Scientist: How does a small protein grip a surface that mixes positively charged side chains and polar amides with oily patches? That is the problem at this site on bacterial ribonuclease III, an enzyme that cuts double-stranded RNA.

The target is: MNEHSSFSLAYLGDSFFELWCRQKILQSLKNSRQVHLNVVQLVRCQTQAHLARMIHPLLNNEEEIIYRQGRNSKTISPPKHAAIKDYREATGFECLVGYWYLGKQIKRFEELMKRPEIVAYLKSALPFKILVPDSA

The starting minibinder, 76 residues long, is: MKLSPKFDLSDADYQRILDLFEQNEEGFDPELVARDPDMFRDAVEGLLQMDGGPAISEYKTAEELMAAVEEIFASQ

Predicted structure:
Amino acid sequence: MNEHSSFSLAYLGDSFFELWCRQKILQSLKNSRQVHLNVVQLVRCQTQAHLARMIHPLLNNEEEIIYRQGRNSKTISPPKHAAIKDYREATGFECLVGYWYLGKQIKRFEELMKRPEIVAYLKSALPFKILVPDSA
Amino acid sequence: MKLSPKFDLSDADYQRILDLFEQNEEGFDPELVARDPDMFRDAVEGLLQMDGGPAISEYKTAEELMAAVEEIFASQ
């Protein structure tokens, strides 16, 4: 059973997801400004909310509980640039990532992120398109 | 386009900035960025601040902002 609060999971998930995004973008881009701008778009709550909606039907029972607790957690006012729905769904996504990170289940996260529809979505969201080969 | 509380960008200036990015930066997606005002602002802010310049909020007019953007790309 998960013993961590939604705050703790999202707190760690936020950092791990950004680290993962940075690593992926740095594989293809060297210009630090372009790297930064691409990563900023990947970690926006709108992007995380969209990812959450895409992976939601693929979650197992425990993952579903983690996601819902994160999505439904009470939070401080959302950022001015985010709809409350996107902010809550992004928090649920970050809780999932934190849950996978703390449970040593990063392979599960990576398997989901490698799905063709998710890869296509993430590539489409980048202001600087990259020609990253699919993973072998 | 309201990039700053102090001034609006004309449609021509907006399009000029998109053209400059497209001409100078491989992979730039002008249609995506044009549709997302936050993404546009982030792109311009990143360009200005990485070059050591003032933030968008420190410019008084669209002309001053445009001159700064043009100069950065001209120096590349």
């Amino acid at each position: 059973m998960n013993e961590h609060s939604s705050f703790s999971l999202a707190y760690l998930g936020d950092s791990f997801f950004e680290l993962w995004c940075r690593q992926k973008i740095l594989q293809s881009l060297k210009n630090s400004r372009q790297v930064h701008l691409n990563v900023v778009q990947l970690v926006r709550c709108q992007t995380q909310a969209h990812l959450a909606r895409m992976i939601h039907p693929l979650l197992n029972n425990e993952e579903e509980i983690i996601y819902r607790q994160g999505r439904n957690s009470k939070t401080i006012s959302p950022p001015k640039h985010a709809a409350i729905k996107d902010y809550r769904e992004a928090t649920g996504f970050e809780c999932l990532v934190g849950y996978w990170y703390l449970g040593k289940q990063i392979k599960r996260f990576e398997e989901l992120m490698k799905r063709p529809e998710i890869v296509a979505y993430l590539k489409s969201a980048l202001p600087f398109k990259i020609l990253v080969p699919d993973s072998a | 386009m309201k990039l700053s509380p102090k001034f609006d960008l004309s449609d021509a200036d907006y399009q000029r900035i998109l053209d400059l990015f497209e001409q100078n930066e491989e992979g730039f997606d002008p249609e995506l960025v044009a549709r997302d005002p936050d993404m546009f602002r982030d792109a311009v802010e990143g360009l200005l601040q990485m070059d050591g310049g003032p933030a968008i909020s420190e410019y008084k007019t669209a002309e001053e902002l445009m001159a700064a953007v043009e100069e950065i790309f001209a120096s590349q």

Colleague: Every structure and every verdict on binding here comes from prediction, not measurement. Each design changes binder residues in the baseline, the best design so far, and is compared with it.

Scientist: Is binding worse or better with serine in place of Asp29, aspartate in place of Leu32 and tyrosine in place of Met39? On the target, Asp29 bonds to Pro127's backbone and pairs with Lys129, Leu32 touches Ala125, and Met39 rests against Gln41 and Pro127.

Colleague: Far worse, the prediction says, with no reliable bound arrangement. Losing a salt bridge while making two oily contacts more polar may be responsible.

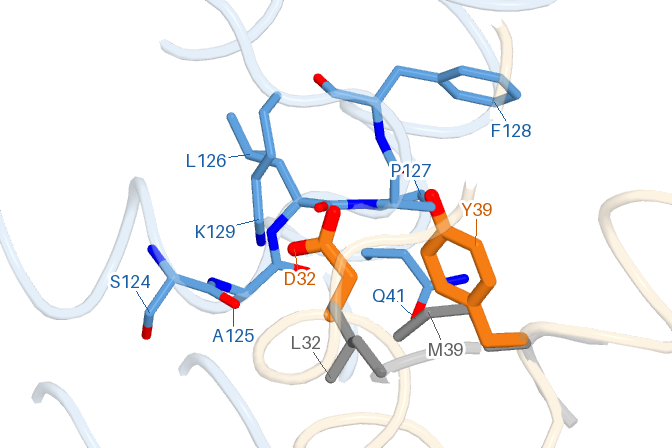
The new Tyr39 and Asp32 (orange) overlay the old side chains (gray) in the baseline pose, near target Gln41, Ala125 and Pro127 (blue). In every panel, a dashed line is a polar contact in that particular model; the text follows the consensus of the predictions, so the two can differ.

Scientist: Glu25 forms a salt bridge with target Arg33, hydrogen-bonds to Gln34 and touches Phe128. Does a design with leucine in place of Glu25 and lysine in place of Met39 bind less or more avidly?

Colleague: Much less avidly, as modelled, and its placement is uncertain. Leucine cannot keep those polar bonds, and lysine may be repelled by target Arg44.

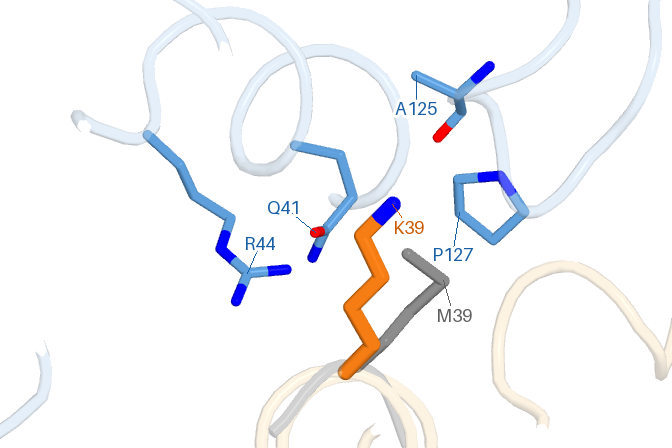
The new Lys39 is overlaid on the baseline pose near target Gln41, Arg44 and Pro127.

Scientist: Asp38 pairs with target Arg44. Is binding better with methionine in place of Glu25 and leucine in place of Asp38, or not?

Colleague: Not. It is predicted to be far worse, with no convincing complex. Both changes remove an acid from a target arginine, which probably explains it.

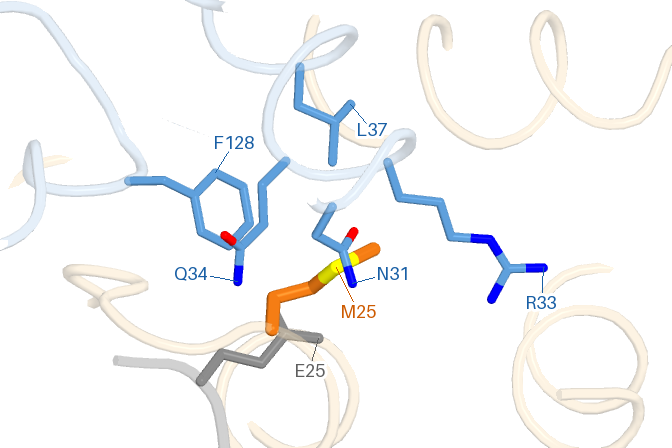
Methionine in place of Glu25 appears with target Arg33, Gln34 and Phe128.

Scientist: How would alanine in place of Pro5 and threonine in place of Asp42 affect engagement? Pro5 has no lasting contact; Asp42 hydrogen-bonds to target Gln41.

Colleague: They greatly weaken predicted engagement, leaving the pose unresolved. Either losing that bond or loosening the proline's loop could contribute.

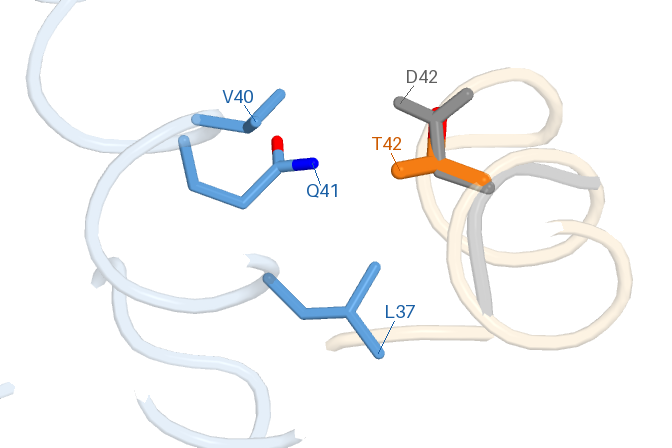
The new Thr42 is overlaid on the baseline pose near target Leu37, Val40 and Gln41.

Scientist: Lysine in place of Glu25 and tyrosine in place of Met50, which leans on target Arg33: keep or toss?

Colleague: Toss; computed binding worsens sharply, and no dependable pose emerges. Putting a positive charge beside that arginine is a plausible cause, though tyrosine's share is unknown.

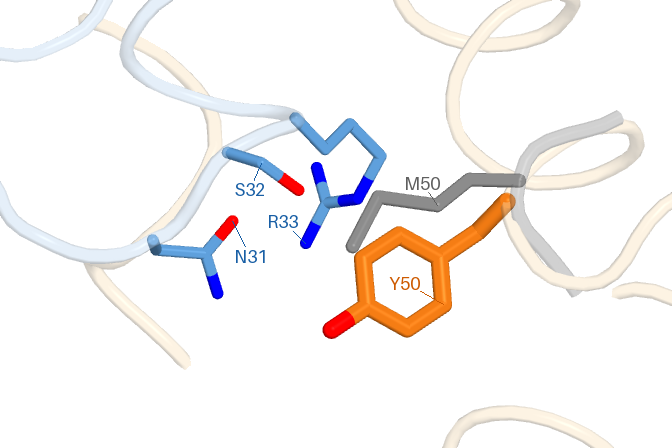
The new Tyr50 is overlaid on the baseline pose near target Ser32 and Arg33.

Scientist: Is binding worse or better with arginine in place of Gln23, which has no steady partner, and threonine in place of Asp42, the partner of target Gln41?

Colleague: Far worse in the prediction, without a trustworthy pose. Threonine may disturb the Gln41 bond, or the added positive charge may suit this basic site poorly. The two effects cannot be separated.

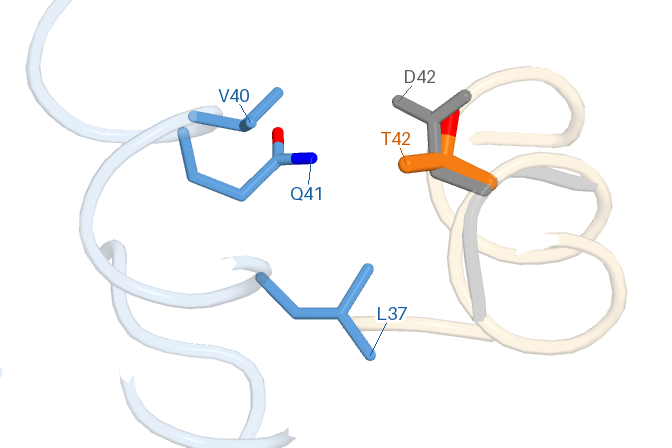
Threonine in place of Asp42 is set into the baseline pose beside target Val40 and Gln41.

Scientist: Glu26 only grazes target Gln34 and Phe128. With alanine in place of Glu25 and aspartate in place of Glu26, is binding less or more avid?

Colleague: Much less avid, by prediction, and no clear complex forms. Position 26 keeps its charge, so losing Glu25's bonds seems the likelier cause.

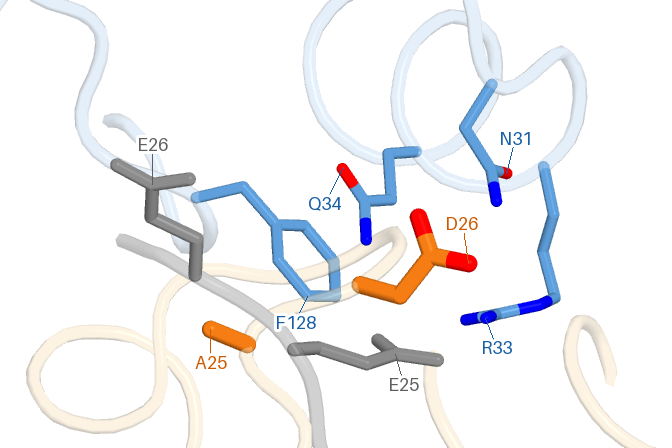
The new Ala25 and Asp26 are overlaid on the baseline pose near target Arg33, Gln34 and Phe128.

Scientist: Is binding better with glutamine in place of Glu25 and methionine in place of Val33, which sits against target Pro127?

Colleague: No, it is computed to be far worse, with the pose in doubt. Glutamine keeps glutamate's shape without its charge, suggesting that the charge matters, although methionine might also crowd Pro127.

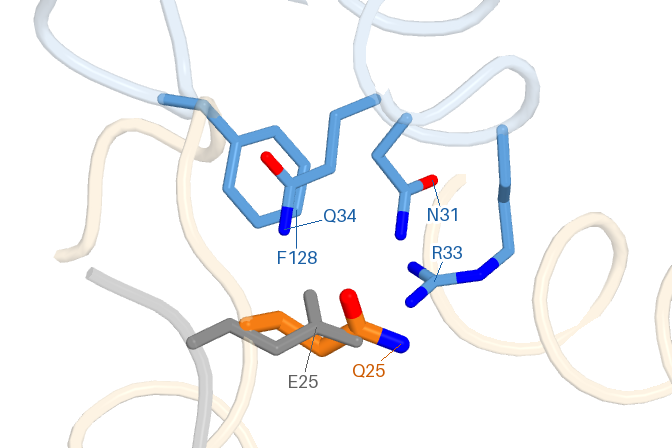
The new Gln25 is overlaid on the baseline pose near target Arg33 and Gln34.

Scientist: What happens to engagement with phenylalanine in place of Met50 and aspartate in place of Ser57? Met50 touches target Arg33; Ser57 has no regular contact.

Colleague: Predicted engagement strengthens, and this becomes the baseline. Phe50 lies against target Ser32, Arg33 and His36, while Asp57 finds no steady partner. The ring's broader coverage probably helps, though the extra negative charge might too.

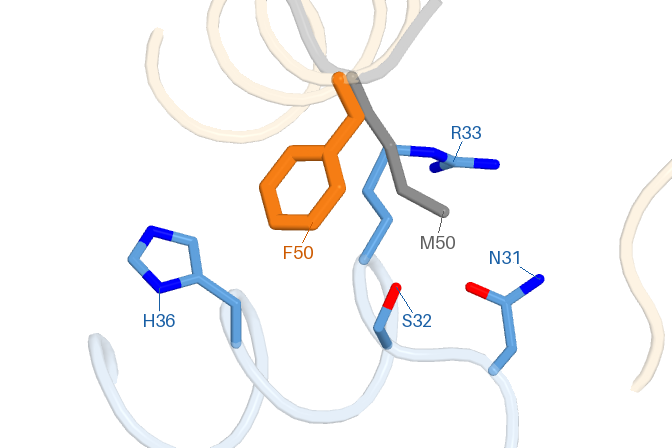
Phenylalanine in place of Met50 appears with target Ser32, Arg33 and His36.

Scientist: Keep or toss valine in place of Glu26, proline in place of Phe28 and leucine in place of Asp42? Glu26 only brushes the target, Phe28 meets its Phe128, and Asp42 bonds to its Gln41.

Colleague: Toss; expected binding falls steeply, with no credible pose. Proline removes an aromatic contact and may distort the binder's loop, while leucine's side chain cannot hydrogen-bond.

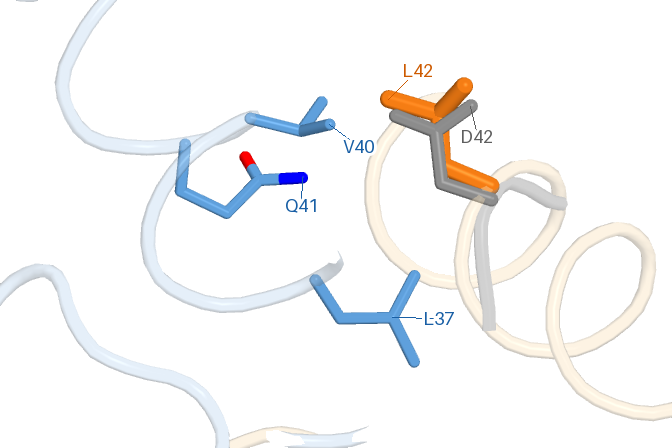
The new Leu42 is overlaid on the baseline pose near target Leu37, Val40 and Gln41.

Scientist: Is binding worse or better with leucine in place of Glu25 and glutamate in place of Phe50? Both old residues contact target Arg33.

Colleague: Far worse, as modelled, and the new contacts are uncertain. An acid at 50 apparently cannot make up for losing both the ring and the original salt bridge.

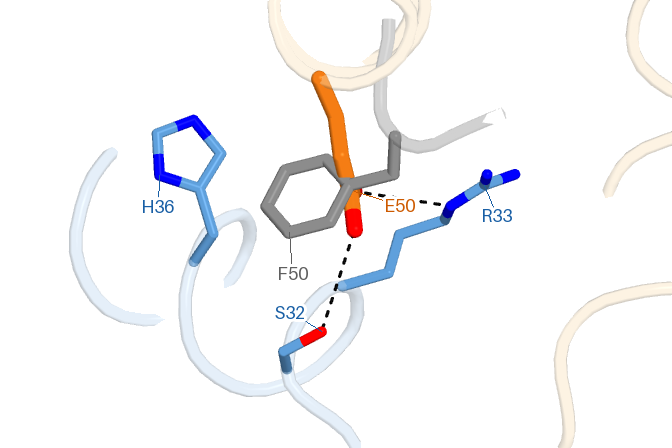
Glutamate in place of Phe50 appears with target Ser32, Arg33 and His36.

Scientist: Take arginine in place of Pro30, threonine in place of Asp42 and leucine in place of Ala43. Pro30 lacks a stable contact, Asp42 bonds to target Gln41, and Ala43 skims target Leu37. Less or more avid?

Colleague: More avid, by prediction, so all three join the baseline. Thr42 nestles against target Val40, Gln41 and Arg44, and Leu43 reaches Leu37, Pro127 and Phe128; Arg30 has no steady partner. Elsewhere the binder gains hydrogen bonds to target Gln34 and Gln46, while Met39 leaves Pro127. Leucine plausibly fills an oily gap. Threonine also appears in two poorer designs, so its effect may depend on its company.

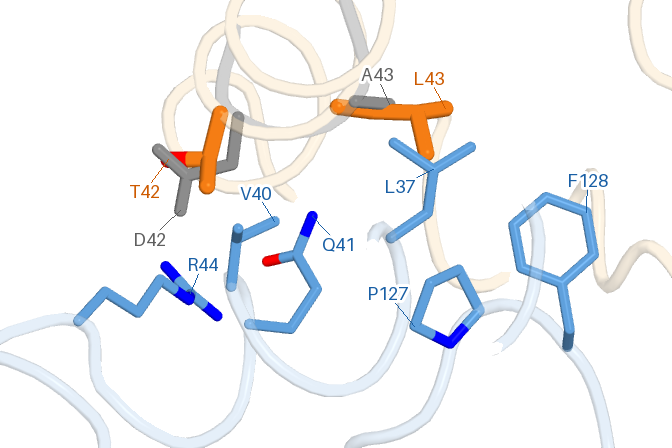
The new Thr42 and Leu43, with the old binder overlaid, appear near target Leu37, Val40, Gln41 and Phe128.

Scientist: Is binding better with tryptophan in place of Asp29 and tyrosine in place of Phe73, or not? Asp29 holds target Pro127's backbone and touches Lys129; Phe73 hardly reaches target Arg33.

Colleague: Not. The prediction is far worse, with no settled pose. Tryptophan's bulk may disrupt the close pairing of backbones.

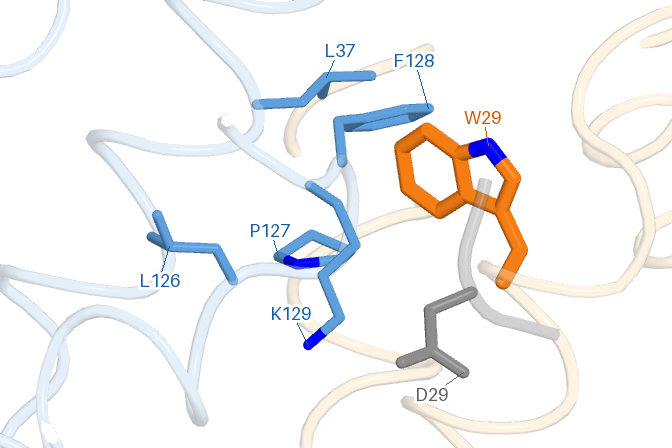
The new Trp29 is overlaid on the baseline pose near target Pro127, Phe128 and Lys129.

Scientist: How would phenylalanine in place of Glu25 and lysine in place of Met39 alter engagement? Glu25 bonds to target Arg33 and Gln34, and Met39 contacts Gln41.

Colleague: They weaken modelled engagement greatly. Phe25 touches the same neighbors without the polar bonds. Lys39 bonds to target Ala125's backbone but sits near Arg44, which loses its salt bridge to binder Asp38. Lost pairing and repulsion probably outweigh a new bridge from binder Asp51 to Arg33.

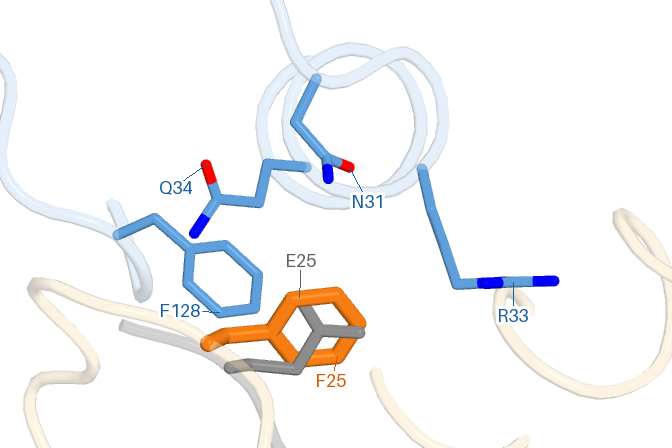
Phenylalanine in place of Glu25 appears with target Arg33, Gln34 and Phe128.

Scientist: Binder Arg41 bonds to target His81, Gln49 bonds to His36, and Phe50 covers Ser32, Arg33 and His36. Glutamate in place of Arg41, arginine in place of Gln49 and glutamate in place of Phe50: keep or toss?

Colleague: Toss; predicted binding is much poorer. Glu50 bonds to target Ser32 and pairs with Arg33, but Glu41 scarcely meets His81 and Arg49 has no lasting contact. The new bonds seemingly cannot repay the loosened hold on both histidines.

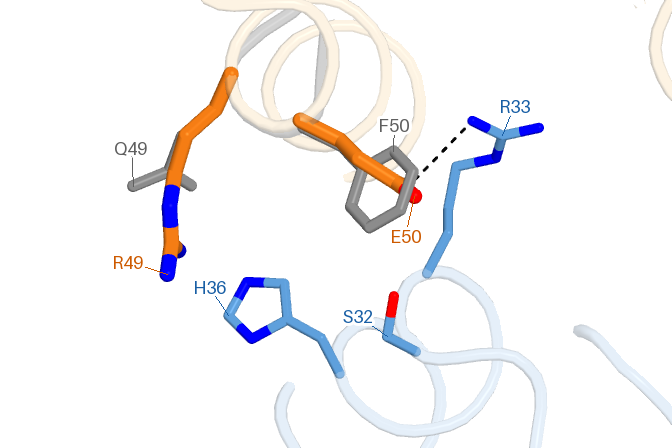
The new Glu50 and Arg49, with the old binder overlaid, appear with target Ser32, Arg33 and His36.

Scientist: Is binding worse or better with histidine in place of Glu25, target Arg33's partner, and phenylalanine in place of Leu43, which touches target Leu37, Pro127 and Phe128?

Colleague: Far worse, as computed. Phe43 keeps those neighbors, and His25 still bonds to target Gln34 but forms no salt bridge. That loss may be the cause, even though binder Asp51 picks up Arg33; the larger ring at 43 could also fit poorly.

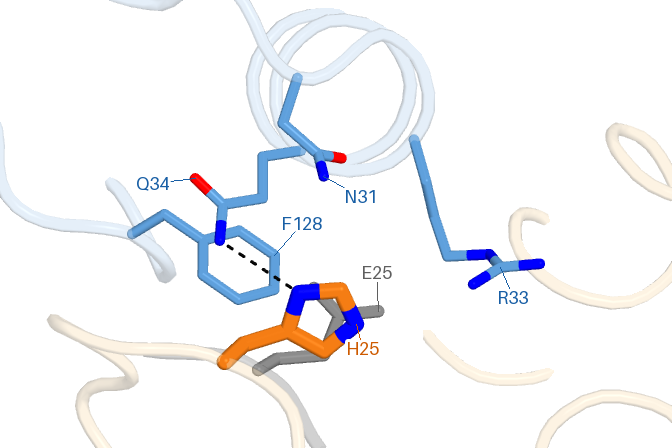
Histidine in place of Glu25 appears with target Arg33, Gln34 and Phe128.

Scientist: Leu32 now only skirts the target around Ala125, and Asp51 has no consistent contact. With alanine in place of Leu32 and glutamate in place of Asp51, does the design bind less or more avidly?

Colleague: More avidly, the prediction says, and both changes carry forward. Glu51 forms a salt bridge with target Arg33, probably helped by its longer reach, while Ala32 lightly brushes Ser124 and Leu126. Binder Phe28, Met39 and Gln76 gain contacts and Leu43 loses Phe128, so the cause may be spread around.

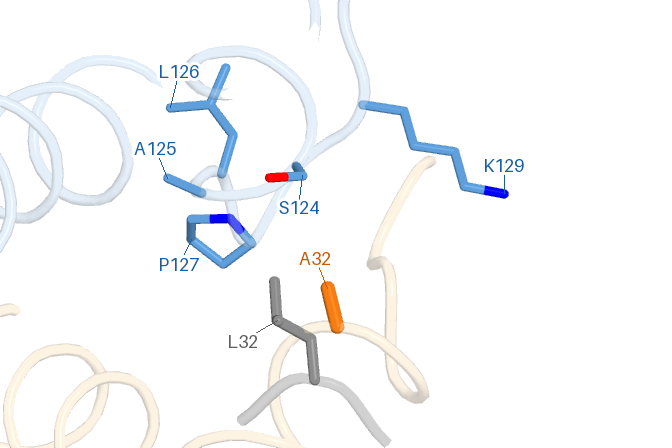
Alanine in place of Leu32 appears with target Ser124, Ala125 and Leu126.

Scientist: Is binding better with leucine in place of Phe28, lysine in place of Asp29 and leucine in place of Asp36? The first two old residues hold the target's Pro127 to Lys129 stretch; Asp36 pairs with its Arg44.

Colleague: No, it is expected to be far worse. Lys29 adds bonds to the target backbone at Lys123 and Leu126, but Leu28 loses Pro127 and Leu36 loses the salt bridge. Those losses, with more positive charge facing a basic site, likely dominate.

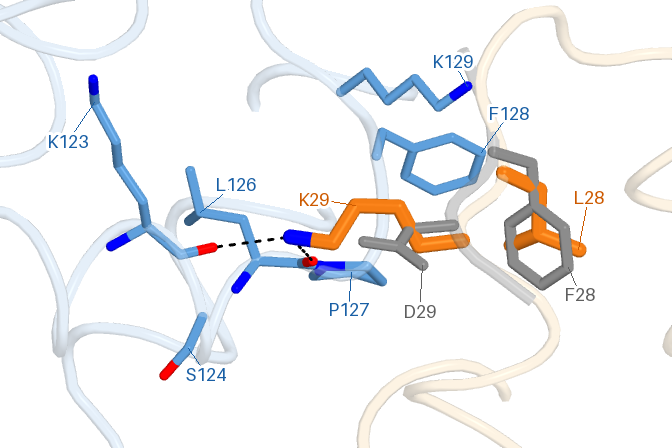
The new Lys29 and Leu28 appear with target Lys123, Leu126, Pro127 and Phe128.

Scientist: Which design is best overall?

Colleague: The one carrying Arg30, Ala32, Thr42, Leu43, Phe50, Glu51 and Asp57. It is predicted to bind far better than the start, with a confidently modelled interface in which Asp57 also pairs with target Lys80.

Its sequence is: MKLSPKFDLSDADYQRILDLFEQNEEGFDREAVARDPDMFRTLVEGLLQFEGGPAIDEYKTAEELMAAVEEIFASQ

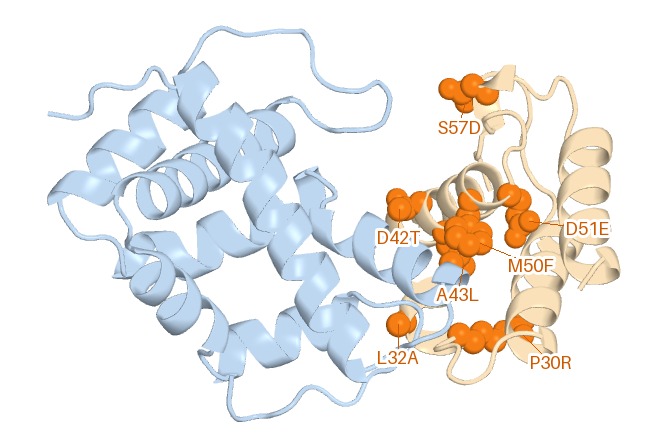
The final complex shows the target in pale blue and the binder in pale orange, with side chains that differ from the start as orange spheres.

Scientist: So what does this target want from a binder?

Colleague: No change is tested alone, so each position's role is an inference. The predictions favor acids facing the target's positive charges: Glu25 and Glu51 at Arg33, Asp36 at Arg44, and Asp57 at Lys80. Every design that replaces Glu25 fares far worse.

They also favor hydrophobic cover for target Leu37, Pro127 and Phe128, supplied by binder Phe21, Phe28, Val33, Met39 and Leu43. A compact threonine at 42 fits alongside Leu43, an aromatic ring at 50 spans target Ser32, Arg33 and His36, and binder Arg41 and Gln49 hydrogen-bond to the two histidines. The binder's loop at Gly27 and Asp29 pairs its backbone with target Lys129 and Pro127.

They disfavor removing the paired acids, lysine at 25, 29 or 39, proline at 28, bulk at 29, and trading the ring at 50 for a charge.